Nanobody variants against a response regulatory domain-containing protein

Target, a response regulatory domain-containing protein: MSSSIEHKTKRLLVVDDEYFNFEMLKAALASKFDVSYADSGQSCLASAIASPPDIILLDVCMPGLDGYDTCRMLKHTPETKNIPVVMVSGLESPSEKQAGFDAGCNAYVVKPFSVGALLEEINTVF

Starting nanobody, numbered sequentially along the chain: EVQLLESGGGEVQPGGSLRLSCAASGFTFPPYHQSWYRQAPGKQREWVSHIYADGETGYAESVKGRFTISRDNAKNTLYLQMSSLRAEDTAVYYCARLYKIGGPVNLVWGQGTLVTVKP

A model of the two together, with the target as the first chain:
Amino acid sequence: MSSSIEHKTKRLLVVDDEYFNFEMLKAALASKFDVSYADSGQSCLASAIASPPDIILLDVCMPGLDGYDTCRMLKHTPETKNIPVVMVSGLESPSEKQAGFDAGCNAYVVKPFSVGALLEEINTVF
Amino acid sequence: EVQLLESGGGEVQPGGSLRLSCAASGFTFPPYHQSWYRQAPGKQREWVSHIYADGETGYAESVKGRFTISRDNAKNTLYLQMSSLRAEDTAVYYCARLYKIGGPVNLVWGQGTLVTVKP
Repeated sequence: MSSSIEHKTKRLLVVDDEYFNFEMLKAALASKFDVSYADSGQSCLASAIASPPDIILLDVCMPGLDGYDTCRMLKHTPETKNIPVVMVSGLESPSEKQAGFDAGCNAYVVKPFSVGALLEEINTVF
Repeated sequence: EVQLLESGGGEVQPGGSLRLSCAASGFTFPPYHQSWYRQAPGKQREWVSHIYADGETGYAESVKGRFTISRDNAKNTLYLQMSSLRAEDTAVYYCARLYKIGGPVNLVWGQGTLVTVKP
């Protein structure tokens, strides 16, 4: 039977090169989301193409493909272009935030943040 | 295994031009994204340009209007036409491809080609 929307937990992909940040986010979000992890921009793209999540939380400062690059690629990949992306970053200047929106993110959350503030931003992109 | 080899780097005067090439070899499917990055000494690698899976192109603000990315799919080669070169363009330039081989998505980097803009 096609599951009702109330039964199907939305899938949330956390993208952050530091595993501890993922564990903290999972602890905060697992009651509302099925939380998975990618430790790089490359693994994010691989995971999202293979099994598209309902939303991506994307750290900006990562080695290799950073969050801006990863977001640009997601928004220009047929399998992932419609997935909402919430960037999470300590970069807070107007130009750094604008770079996130120019890369195609749907929301931008500045570190540090409360779990409530993060959930509020996540809800805006659904 | 897919390998990428950049060529076309060298020394050039300010205001000069260079054309970089990136030839791919090995078994490949069409790439999703093709990119140029660069890394100046002591600095982090930075994005220069993409050709995306949807055919759109993108450029970093610092190179917009001076650099043009292009590709020749028949030759499996990516190009970067650089003009109006400046000292700050001195860097090792890397190409990168995102592609899928029968399963997992892969990101492959080249070994780089040096561009030096001299006074």

All structures and outcomes described here were predicted by computation, and none was measured experimentally.

Trial 1. The starting nanobody served as the template for Y52->W, in CDR2, where the tyrosine lay against target R72 and H76. The result was a large predicted loss, and the template was kept. The variant could not be placed reliably on the target, possibly because the larger indole fitted poorly against this helix.

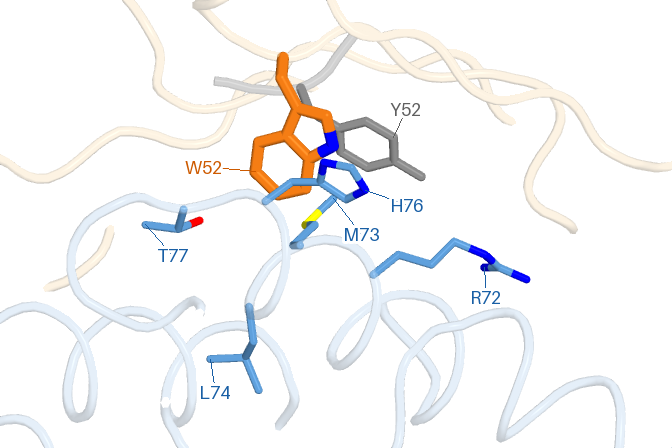
Binder Y52->W near target R72, M73 and H76, with the old side chain in gray, the new one in orange and target residues in blue. Here and below, any dashes link polar atoms that lie close in one sampled model; the discussion ignores those that don't recur across predictions.

Trial 2. A53->P replaced a CDR2 alanine that only grazed target H76 and P78. This variant was expected to be a stronger binder and became the template. The proline made no persistent target contact, but the binder shifted. Its H33 now packed against target L45 and T77 instead of M73 and H76, its Q44 reached target P63, and its Y37 stopped packing against target D69. Proline restricts the backbone, so the benefit may have come from a loop shape that seated the binder differently.

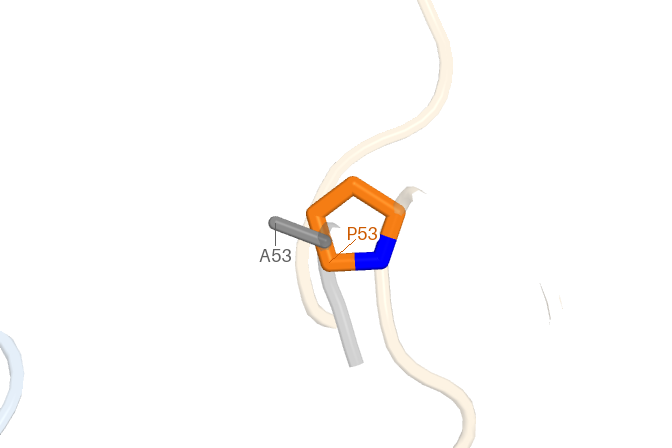
Binder A53->P, with no target residue near enough to be drawn.

Trial 3. In CDR3, N106->E altered a residue with no sustained contact with the target. A large predicted loss followed, and the mutation was dropped. No dependable binding mode emerged. The contacts did not explain this, although added negative charge may have been unfavorable near a site containing target D69 and E79.

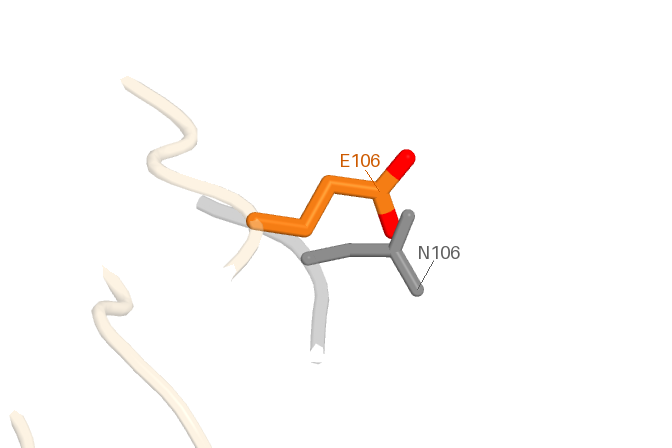
Binder N106->E, with no target residue within drawing range.

Trial 4. Y32->N replaced a CDR1 tyrosine that rested on target I49 and hydrogen-bonded to target E79. The variant was expected to be a much weaker binder and was set aside. Asparagine held no lasting contact, and both the hydrogen bond from binder D54 to target H76 and the salt bridge from binder K100 to target E79 disappeared. The short amide probably could neither cover the isoleucine nor reach the glutamate.

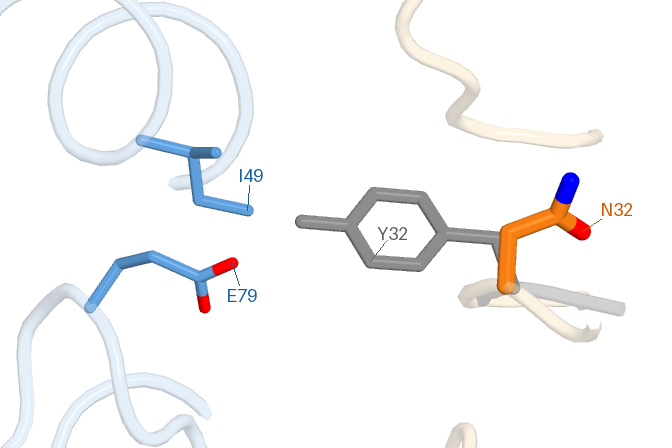
Binder Y32->N with target I49 and E79.

Trial 5. The CDR3 leucine changed by L107->Y had only brushed target Q42. The mutation gave a large predicted gain and joined A53->P in the template. Tyrosine packed against target Q42 and A46, while binder P53 and D54 gained packing against target P78 and H76, respectively. The longer, flat side chain likely covered helix surface that leucine had left open.

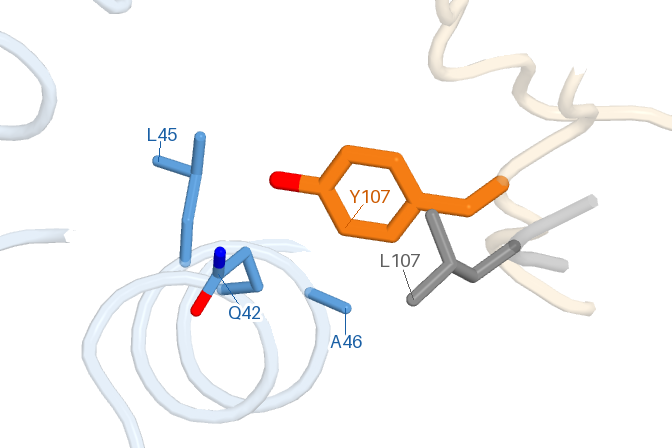
Binder L107->Y with target Q42, L45 and A46.

Trial 6. H33->E exchanged a CDR1 histidine that lay against target L45 and T77 and hydrogen-bonded to the latter. The predicted loss was large, so histidine stayed. The complex could not be modelled with confidence. A carboxylate was probably a poor substitute for a ring able to combine nonpolar contact with a hydrogen bond.

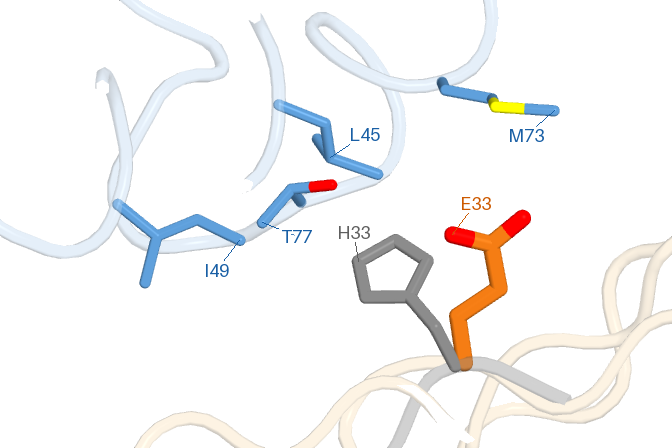
Binder H33->E with target L45, I49, M73 and T77.

Trial 7. Y32->H changed the CDR1 tyrosine that contacted target I49 and hydrogen-bonded to target E79. This variant was expected to be a weaker binder than the template and was not adopted. Histidine kept the hydrogen bond but lost the isoleucine contact. Binder D54 also stopped packing against target H76, and binder K100 lost its salt bridge to target E79. Taken with trial 4, this suggested that the hydrogen bond supplied only part of the tyrosine's value, and that its larger ring mattered too.

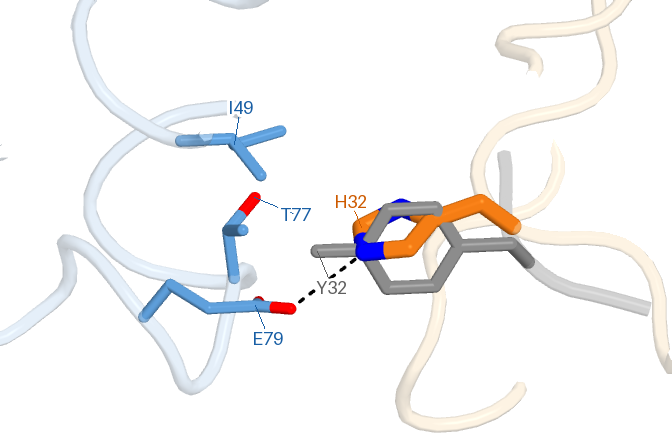
Binder Y32->H with target I49, T77 and E79.

Trial 8. Y32->F/L98->G altered both the CDR1 tyrosine, which engaged target I49 and E79, and a CDR3 leucine seated on target L45 and A46. Together they produced a large predicted loss, and neither was retained. No reliable arrangement of the complex was obtained. Phenylalanine lacks the hydrogen-bonding hydroxyl and glycine has no side chain to pack, so either mutation or both could have been responsible.

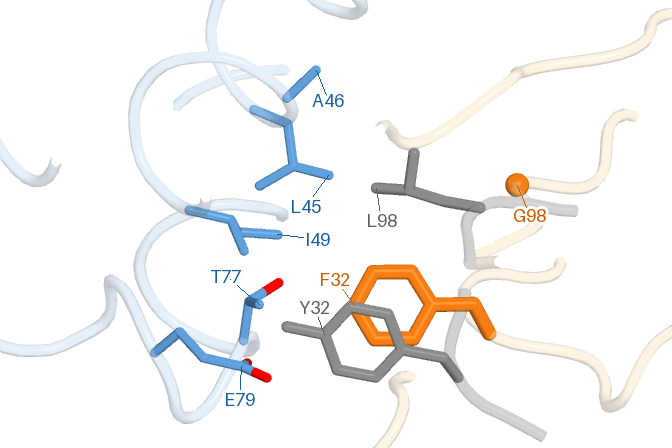
Binder Y32->F/L98->G with target L45, A46, I49 and E79.

Trial 9. Y52->W/P53->L changed adjacent CDR2 residues, the tyrosine touching target M73 and H76 and the proline touching target P78. The double mutant was expected to be a far weaker binder, and the template stood. Its position on the target was uncertain. Tryptophan alone had been unfavorable in trial 1 and may have been so again, but the effect of replacing the proline could not be separated.

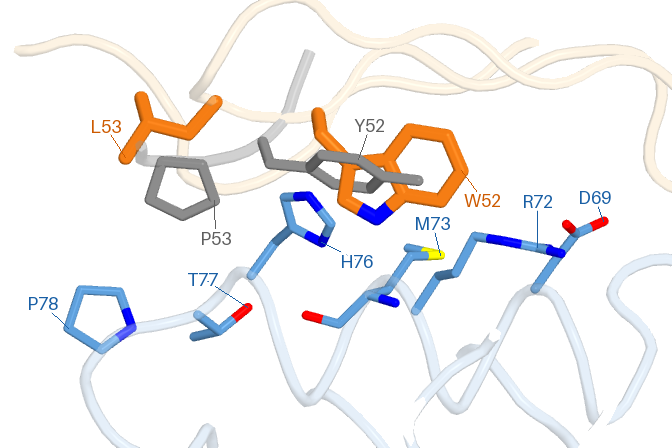
Binder Y52->W/P53->L with target R72, M73, H76 and P78.

Trial 10. V105->S replaced a CDR3 valine nestled against target A46, I49 and A50. The outcome was a large predicted loss, and valine was kept. The variant had no well-defined placement. All three target side chains are nonpolar, so a small, polar serine probably covered them poorly while finding no partner there for its hydroxyl.

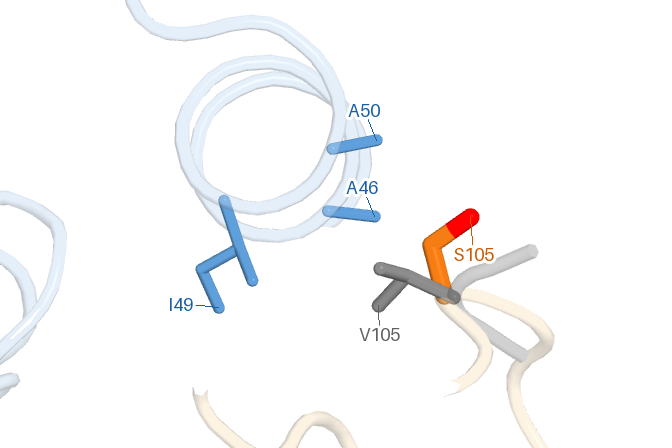
Binder V105->S with target A46, I49 and A50.

Trial 11. N106->R/Y107->W combined two CDR3 mutations, at an asparagine without stable target contacts and at the tyrosine lying on target Q42 and A46. The pair brought a predicted gain, and both entered the template. Arginine likewise made no regular contact. Tryptophan hydrogen-bonded to the backbone of target Q42, kept packing against that residue and reached target L45 in place of A46. These contacts offered a plausible explanation, but neither mutation was tried alone, and the arginine's charge could also have contributed.

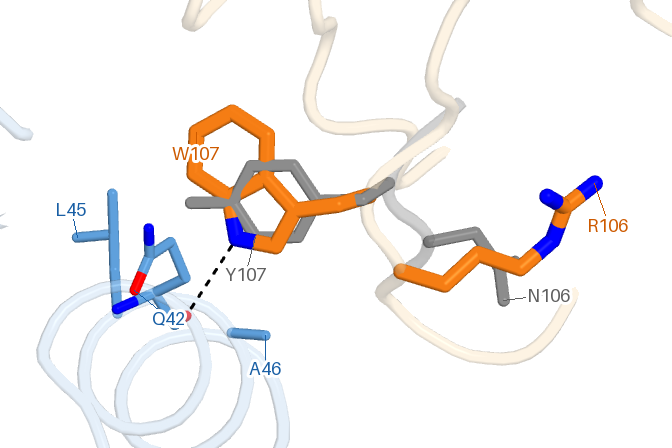
Binder N106->R/Y107->W with target Q42, L45 and A46.

Trial 12. K100->Y exchanged a CDR3 lysine that leaned on target I49 and formed a salt bridge with target E79. Predicted binding was essentially unchanged, and the template kept its lysine. Tyrosine made no consistent contact, while binder framework residue E46 came to touch target G64. Either the lysine's interactions contributed little, as is common for exposed salt bridges, or the new contact offset their removal.

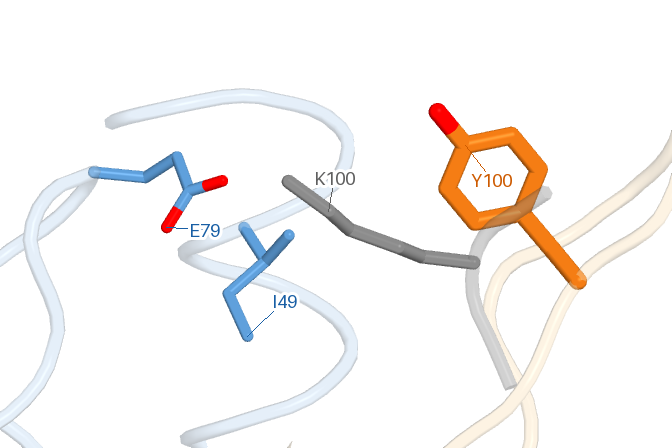
Binder K100->Y with target I49 and E79.

Trial 13. In CDR2, Y52->L/P53->S replaced the tyrosine spanning target R72, M73 and H76 and the proline against target P78. The variant was expected to be a much weaker binder and was not carried forward. Leucine retained target M73 and H76 but not R72, and serine only skimmed H76. Binder Y32 and H33 gained packing against target E79 and M73, respectively, but binder W47 lost its backbone hydrogen bond to target G64, and binder K100 lost its salt bridge. Reduced helix coverage, a looser loop or both may have been the cause.

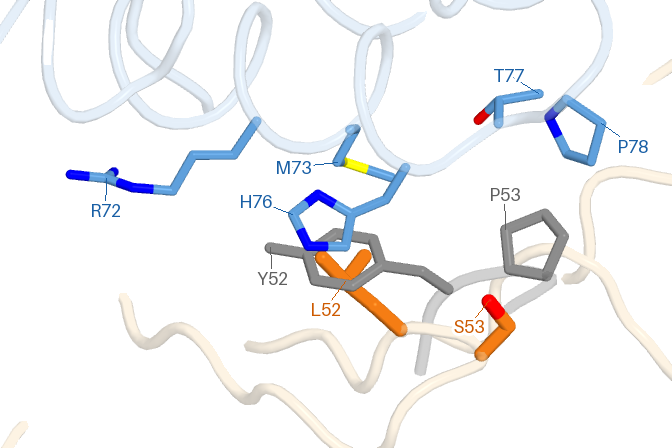
Binder Y52->L/P53->S with target R72, M73, H76 and P78.

Trial 14. Y52->N changed only the CDR2 tyrosine that covered target R72, M73 and H76. It led to a large predicted loss, leaving the template as it was. Asparagine touched target H76 alone. Binder H33 and W109 gained packing against target T77 and Q42, respectively, but binder P53 came away from target P78, and the backbone bond between binder W47 and target G64 was lost. With the tryptophan result, this suggested that tyrosine was broad enough to span the patch without crowding it.

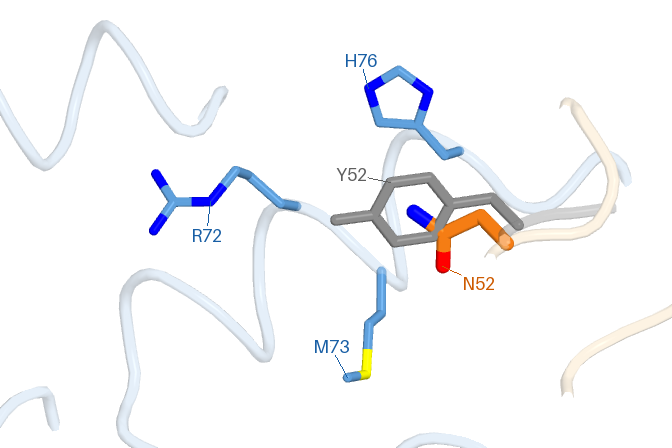
Binder Y52->N with target R72, M73 and H76.

Trial 15. H33->L replaced the CDR1 histidine that touched target L45 and hydrogen-bonded to target T77. The mutant was expected to be a far weaker binder and was discarded. It yielded no trustworthy model of the complex. Leucine offers nonpolar surface but no side-chain hydrogen bond, and since glutamate had also fared poorly, the position appeared to need histidine's combination of flat shape and polarity.

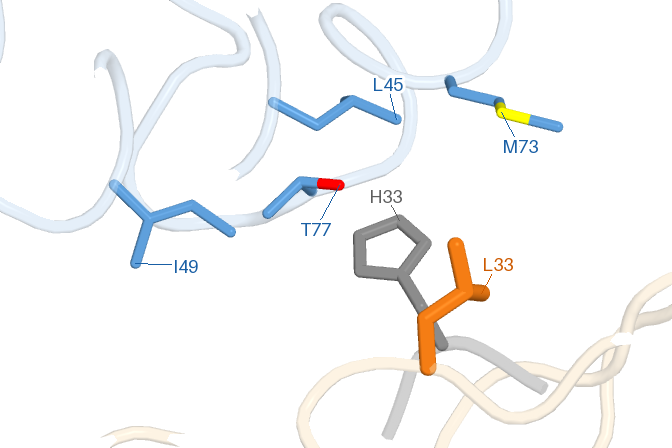
Binder H33->L with target L45, I49, M73 and T77.

Trial 16. L98->W was made at the CDR3 leucine that sat against target L45 and A46. A large predicted loss resulted, and leucine remained. No binding orientation could be assigned with confidence. The indole was probably too bulky for the space between the loop and the target helix.

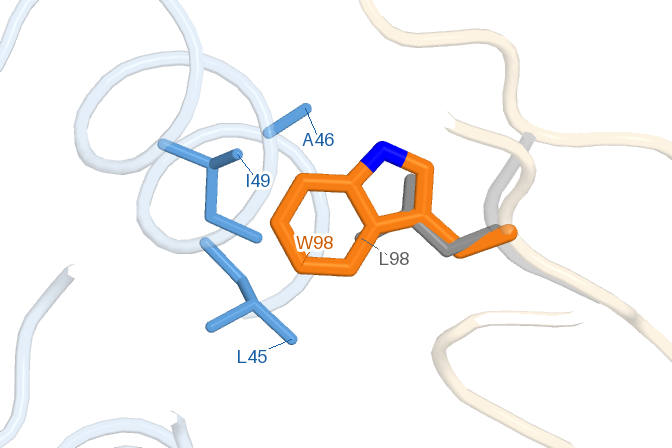
Binder L98->W with target L45, A46 and I49.

The best design overall was the template from trial 11. It carried A53->P/N106->R/L107->W relative to the starting nanobody, was expected to be a much stronger binder, and had a confidently predicted interface.

Final nanobody: EVQLLESGGGEVQPGGSLRLSCAASGFTFPPYHQSWYRQAPGKQREWVSHIYPDGETGYAESVKGRFTISRDNAKNTLYLQMSSLRAEDTAVYYCARLYKIGGPVRWVWGQGTLVTVKP

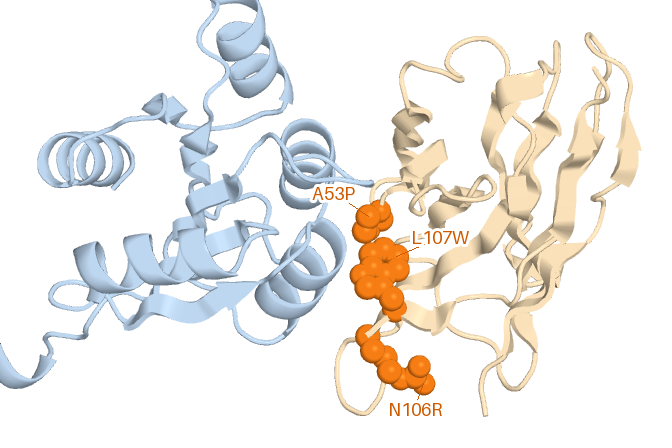
The whole final complex, with the target in pale blue, the binder in pale orange and the side chains that differ from the start as orange spheres.

Along the target helix bearing Q42, L45, A46, I49 and A50, the predictions favored nonpolar CDR3 side chains matched in size to the available space. These were leucine at binder position 98, valine at 105 and a large aromatic residue at 107. Tyrosine at 107 gave a large predicted gain on its own, and tryptophan, tested only with arginine at 106, gave a further one.

On the target segment from R72 to E79, the predictions favored rings that combine packing surface with a polar group. Binder Y32 linked target I49 with E79, binder H33 linked target L45 with T77, and binder Y52 covered target R72, M73 and H76. Proline was preferred to alanine at binder position 53, probably for its effect on loop shape. Binder framework residues Y37, Q44 and W47 and CDR2 residues H50, D54 and E56 completed the modelled interface but were not varied, while binder K100 tolerated tyrosine despite losing its salt bridge.

The predictions disfavored smaller side chains at binder positions 32 and 52, tryptophan at 52 or 98, glutamate or leucine at 33, serine at 105 and glutamate at 106. Added bulk was favored at 107, where the original side chain scarcely reached the target, and not at 52 or 98, where it already lay against a helix.